The target was DNA-directed RNA polymerase subunit Rpo11 from Nitrososphaerota.

Target sequence: MNAEVISSEPKEISISVTETDIGVLYIIQHELLKASNVDFAGVIVKHPLTNECWMRINSSSKPLTEVKKSAESAIKMADEFKQLFSSKLG

Starting minibinder sequence: SKKKKKKEVEEEIEEAEETAEEIIEQLPDDQKKVAKDNFEDLKKRAEKAVEKGADEEELEEALVILYLFLVILFFPLLAAN

The two are predicted to dock like this:
């Protein structure tokens, strides 16, 4: 995984992500769109042959903070799924 | 202030490290070292930003990359089920 913040403005950021399943980026996008202060969250395929993808986020507050929160929320959701499966098997 | 922001970022790095340890423990044994090395590189990047007194934006960028790594590491484990 290679991730870099390509551009960062007060209310808009773009992040380049490579060597990553695009489905993971859609999960982060889904979490971002739950926040009322996120105006836009999109996944952009820049190079389908090289798997370079960009995320662009617009927020009325701090886009970087919203991405971090969304990543934390995604991890928490995954942990809940793990606990659910463990409970079922027990 | 810079002191207060530095402390907050250091705490978030520690939280990310604790989460990384939990995720890496669930990885197949042959993937743990690579994941641990990658996380340490990103952690050191964030720690260097704090140490040099980087501005709030640079610190936040380092944290975002660190947490994105954790998501990308963890979610394929769920998909394998």
């Amino acid at each position: 995984m290679n991730a870099e913040v390509i551009s960062s403005e007060p209310k808009e950021i773009s992040i380049s992500v490579t060597e990553t399943d695009i489905g993971v980026l859609y999960i982060i996008q889904h979490e971002l769109l739950k926040a009322s202060n996120v105006d836009f969250a999109g996944v952009i395929v820049k190079h389908p042959l090289t798997n370079e993808c960009w995320m662009r986020i617009n927020s009325s507050s701090k886009p970087l903070t919203e991405v971090k929160k969304s990543a934390e929320s995604a991890i928490k959701m995954a942990d809940e799924f793990k606990q659910l499966f463990s409970s079922k098997l027990g | 202030s810079k002191k207060k922001k530095k402390k907050e970022v250091e705490e978030e790095i520690e939280e990310a490290e604790e989460t990384a340890e939990e995720i890496i423990e669930q990885l197949p044994d042959d993937q743990k070292k690579v994941a641990k090395d990658n996380f340490e590189d990103l952690k050191k990047r964030a720690e260097k930003a704090v140490e040099k007194g980087a501005d709030e934006e640079e610190l936040e960028e380092a944290l975002v990359i660190l947490y994105l790594f954790l998501v990308i590491l963890f979610f394929p484990l769920l998909a394998a089920n």

All structures and outcomes described here were predicted by computation and evaluated at the binding interface, not measured.

## Trial 1: E22S

The starting design served as the reference. The edit E22S replaced a glutamate in the binder's first helix that had no steady contact with the target. Predicted binding was essentially unchanged, and the edit was dropped. Serine made no steady contact either, which probably explained the indifference.

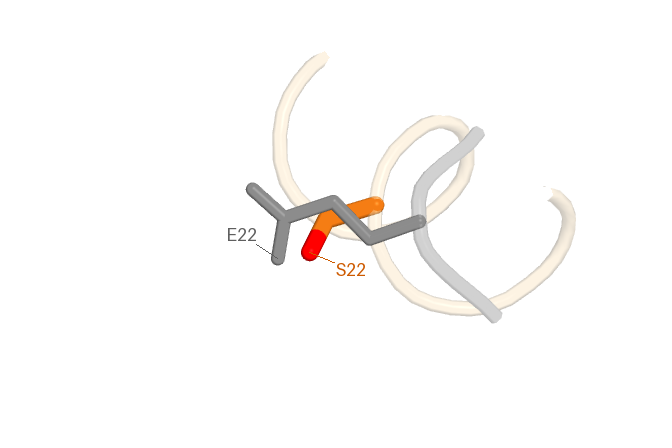
E22S, with no target residue close enough to be drawn; close-ups show old side chains in gray, new ones in orange and target residues in blue. Each close-up shows one of several predicted models, with close polar atoms joined by dashes; only those that persist from model to model count as bonds in the text.

## Trial 2: L42V

L42V shortened a leucine in the binder's second helix that only grazed target M1. The edit was expected neither to help nor to hurt and was not kept. Valine lost that marginal contact, while binder R45 gained a hydrogen bond to the backbone of target A3.

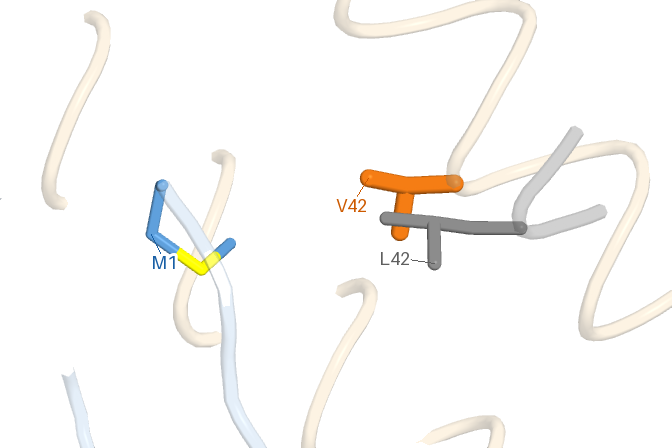
L42V beside target M1.

## Trial 3: I65V and Y67W

Both edits fell in the binder's third helix, where I65 rested against target A3 and Y67 against target K68 and E72. The variant was about as likely to bind as the reference, by the model, and was set aside. Valine still met A3, and the larger tryptophan also reached target I75, without evident benefit.

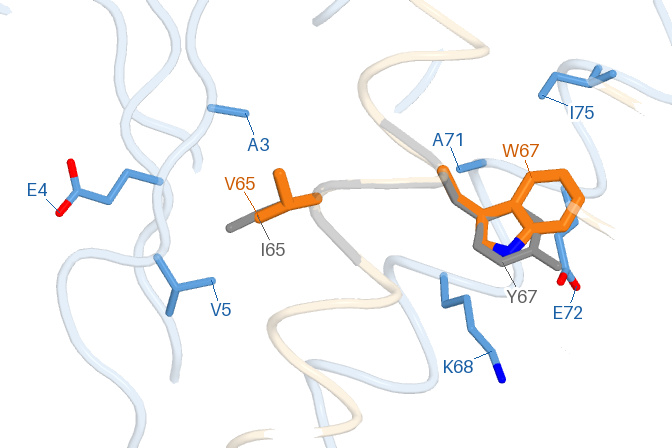
I65V and Y67W near target A3, V5, K68, E72 and I75.

## Trial 4: A16I and I65L

A16I altered a first-helix residue with no steady target contact, and I65L reshaped the side chain lying on target A3. The pair left predicted binding about level, so the reference stood. Binder I16 made no steady contact, L65 still met A3, and binder Y67 gained a hydrogen bond to target E72.

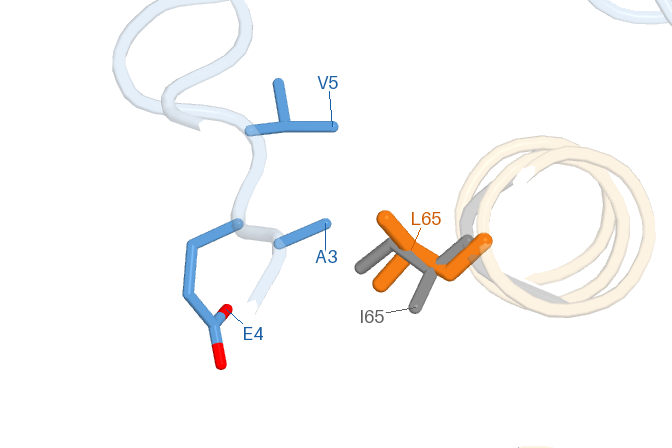
I65L beside target A3, E4 and V5.

## Trial 5: I65V

Alone, I65V removed a methyl group from the isoleucine touching target A3. No appreciable change in binding was predicted, and it was not retained. Valine preserved the contact, suggesting that several aliphatic side chains could serve here.

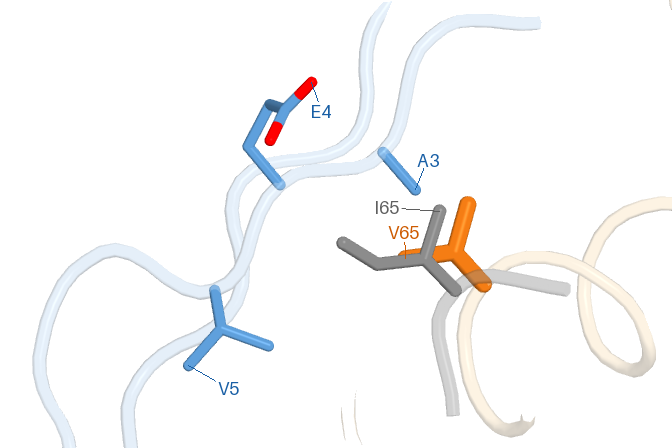
I65V beside target A3, E4 and V5.

## Trial 6: R45F and L68V

Binder R45, in the second helix, had no steady target contact, whereas L68, in the third, nestled against target I15 and V67. Together, R45F and L68V were predicted to diminish binding and were rejected. The variant could not be placed reliably on the target. Valine may have been too short for this hydrophobic patch, although R45F could also have contributed.

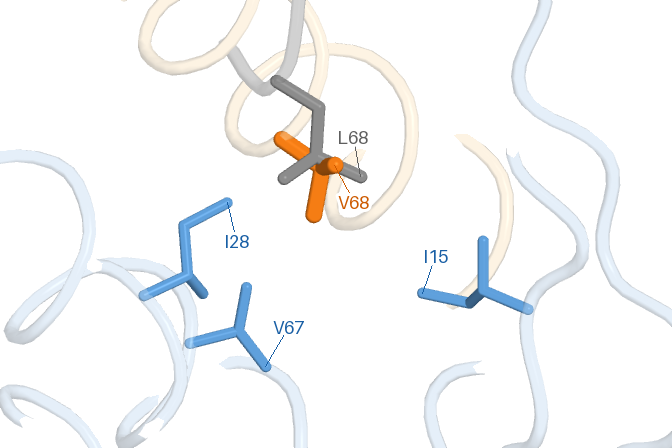
L68V near target I15, I28 and V67.

## Trial 7: E56K and V64E

In the binder's third helix, E56 formed a salt bridge with target K62, and V64 lay against target L64 and V67. With E56K and V64E, the design was far less likely to bind, by the model, and was discarded. Its binding position was uncertain. Both edits were plausible liabilities, one setting a lysine opposite another lysine and the other putting a carboxylate on a nonpolar surface.

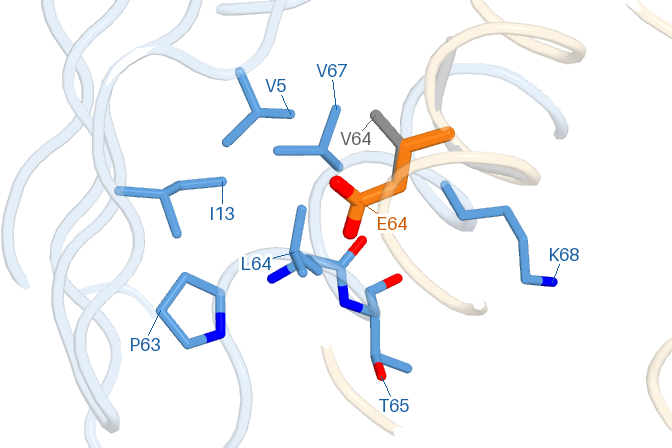
V64E, overlaid on the reference pose, near target I13, L64 and V67.

## Trial 8: E57T and V64L

E57T replaced the binder glutamate hydrogen-bonded to target S8, while V64L enlarged the valine touching target L64 and V67. The combination was expected to hurt and was not adopted. No dependable binding arrangement emerged. Threonine may have fallen short of S8, or leucine may have crowded a space suited to valine.

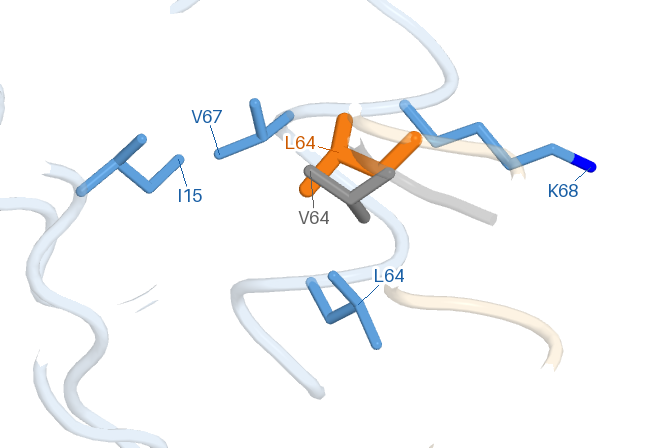
V64L near target I15, L64, V67 and K68.

## Trial 9: E56G, V64I, L68R and F75T

These edits replaced binder E56, paired with target K62; V64 and L68, lying on target L64, V67 and I15; and F75, just past the third helix, touching target I27, A74, M77 and A78. They were predicted to impair binding severely, and none was kept. The modelled placement was unreliable, and no single edit could be blamed. Removing a salt bridge, putting arginine in a hydrophobic patch and losing an aromatic ring could each have been costly.

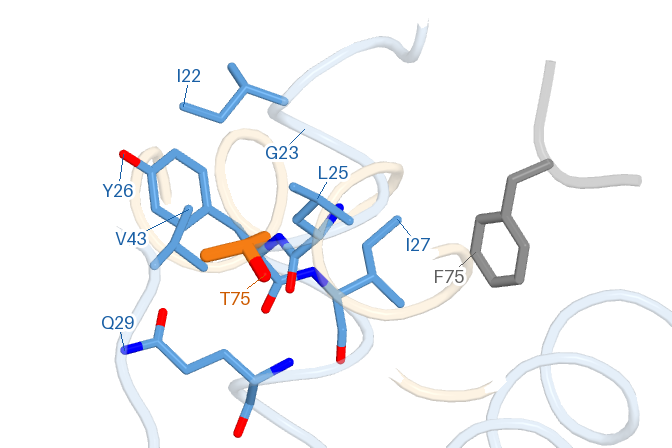
F75T, overlaid on the reference pose, near target G23, Y26 and I27.

## Trial 10: F74K

Binder F74, at the end of the third helix, lay against target A78 and D79. F74K was predicted to boost binding, and the variant became the reference. Lysine kept the A78 contact and formed a salt bridge with D79, while binder Q26 exchanged its packing against target K82 for a hydrogen bond. Lysine probably suited this mixed surface by offering a carbon chain to the alanine and a positive charge to the aspartate.

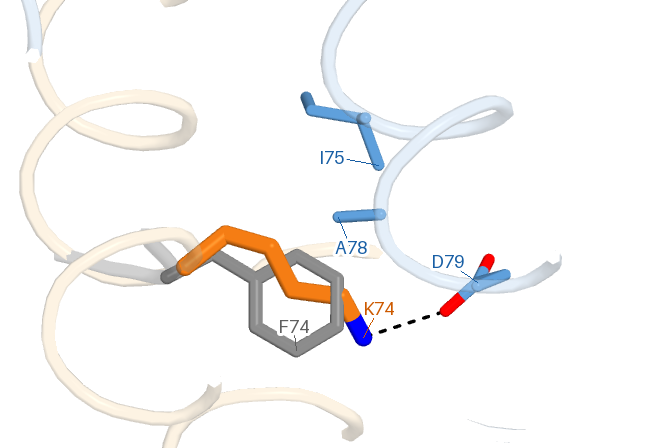
F74K beside target I75, A78 and D79.

## Trial 11: E60F and L68D

In the reference, binder E60 touched target L64, and binder L68 touched target I15. E60F and L68D together were expected to hurt greatly and were abandoned. The variant found no well-defined position on the target. Burying an aspartate among hydrophobic residues was a likely cause, though the effect of E60F was not isolated.

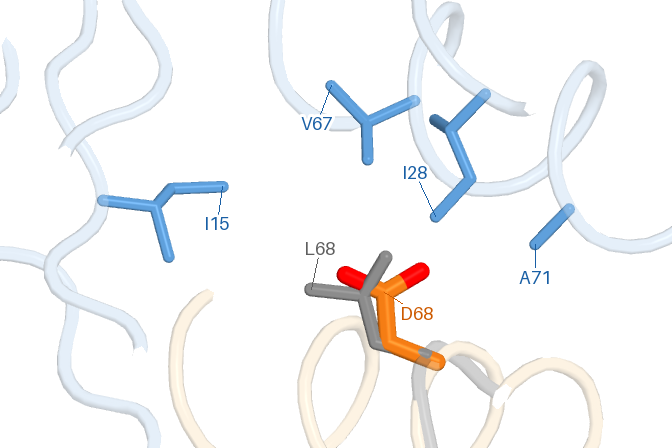
L68D, overlaid on the reference pose, near target I15, I28, V67 and A71.

## Trial 12: E60R, E61R, L63F and F75L

Binder E60 and E61 both met target L64, with E61 also touching target V5. Binder L63 met target K68, and F75 covered target I27, A74, M77 and A78. The variant carrying E60R, E61R, L63F and F75L was much less likely to bind, by the model, so the reference remained. Its contacts could not be assigned with confidence. The arginines may have been repelled by target K62 and K68, and leucine may have covered less surface than F75.

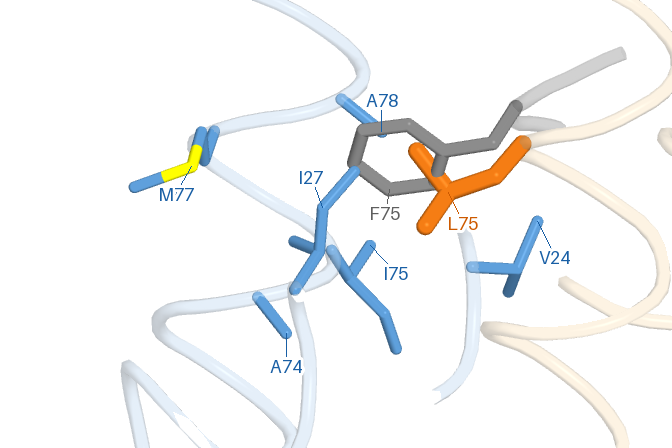
F75L near target V24, I27, A74, M77 and A78.

## Trial 13: N38D and I72F

Binder N38, in the second helix, had no steady target contact, while I72, in the third, touched target M1 and T20. N38D and I72F were predicted to improve binding, and both entered the reference. Phenylalanine retained those contacts and extended to target V17, V24 and L25, whereas D38 made no steady contact. Fuller occupation of this hydrophobic pocket was the likelier explanation, although neither edit was tested alone.

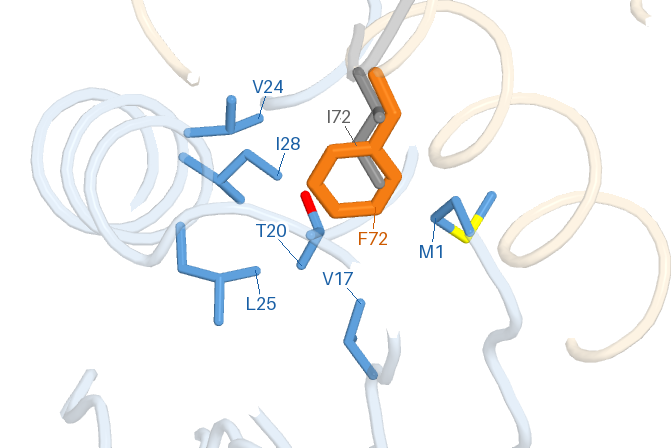
I72F among target M1, V17, T20, V24, L25 and I28.

## Trial 14: E61D

E61D removed a methylene group from a third-helix glutamate lying against target V5 and L64. The edit was expected to help and was carried forward. Aspartate kept V5, left L64 and formed a hydrogen bond with target S8. Elsewhere, binder E15 paired with target K68, while binder L70 and V71 lost touch with target I75. The shorter side chain probably positioned its carboxylate better for the serine hydroxyl.

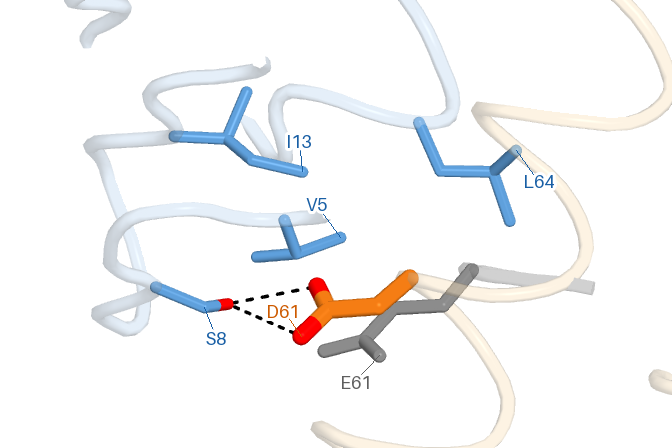
E61D beside target V5, S8, I13 and L64.

## Trial 15: A62K, I65L, L68I and F69A

In the binder's third helix, A62 had no steady target contact, I65 touched target A3 and V5, L68 touched target I28 and V67, and F69 touched target M1. With A62K, I65L, L68I and F69A, the design was more likely to bind, by the model, and became the reference.

Binder L65 additionally reached target E4 and I15, and binder I68 added I15. Binder K62 made no steady contact and A69 only brushed target M1, whose backbone now formed a hydrogen bond with binder D38. A closer fit against the target's strands may have been responsible. No edit could be credited alone, and I65L had made little difference alongside A16I in trial 4.

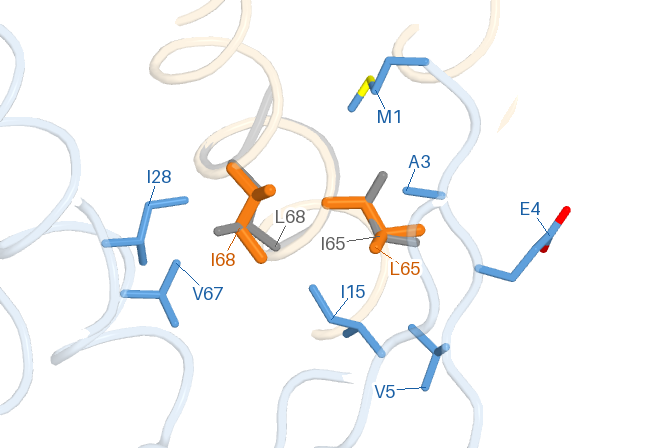
I65L and L68I near target A3, E4, V5, I15, I28 and V67.

## Trial 16: D61E

D61E restored glutamate in place of the binder aspartate that touched target V5 and hydrogen-bonded to target S8. This was predicted to diminish binding sharply, so aspartate stayed. Glutamate returned to target L64 and lost the S8 bond, and the salt bridge between binder E56 and target K62 also disappeared. Together with trial 14, this suggested that side-chain length mattered here even at constant charge.

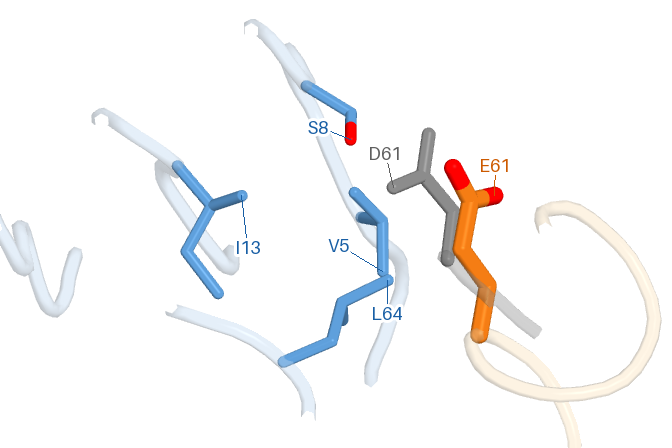
D61E beside target V5, S8, I13 and L64.

## Trial 17: V71A

V71A trimmed a third-helix valine seated among target V24, I28, A71 and A74. The edit was predicted to impair binding and was rejected. Alanine retained only the I28 contact, probably leaving the hydrophobic pocket underfilled.

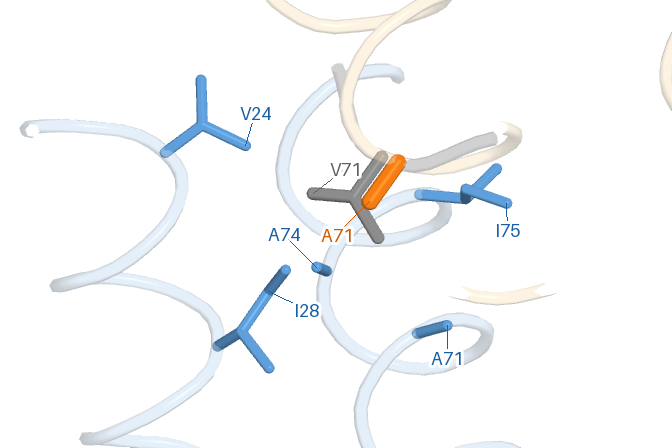
V71A among target V24, I28, A71, A74 and I75.

## The final design and the target's preferences

The best design came from trial 15 and carried N38D, E61D, A62K, I65L, L68I, F69A, I72F and F74K. By the model, it was far more likely to bind than the starting design, and its interface was predicted with confidence.

Final sequence: SKKKKKKEVEEEIEEAEETAEEIIEQLPDDQKKVAKDDFEDLKKRAEKAVEKGADEEELEDKLVLLYIALVFLKFPLLAAN

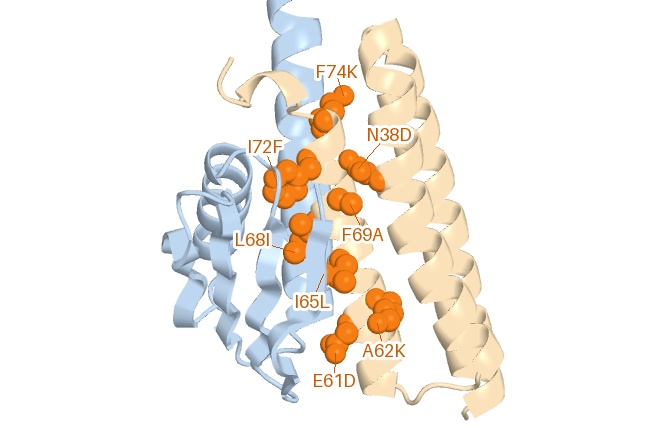
The final complex, with the target in pale blue, the binder in pale orange and side chains that differ from the start as orange spheres.

The predictions favored a helix presenting a closely fitted hydrophobic face to the target's strands and helices. Aliphatic side chains at binder positions 64, 65 and 68 covered target A3, V5, I13, I15, L64 and V67, with some latitude at 65. Position 71 preferred valine to alanine against target V24 and I28. Phenylalanine at 72 filled the pocket around target V17, V24 and L25, and another at 75 covered target I27, A74 and A78.

Around this core, the predictions favored complementary polar groups: a short aspartate at binder position 61 for target S8, and lysine at 74 for target D79. The final design also held glutamates at 56 and 60 paired with target K62. The clearest changes to avoid were lengthening binder D61 and shrinking V71. Charges at 64 or 68, positive residues at 56, 60 or 61, and smaller side chains at 75 also appeared unfavorable, though each was tested only in combination with other edits.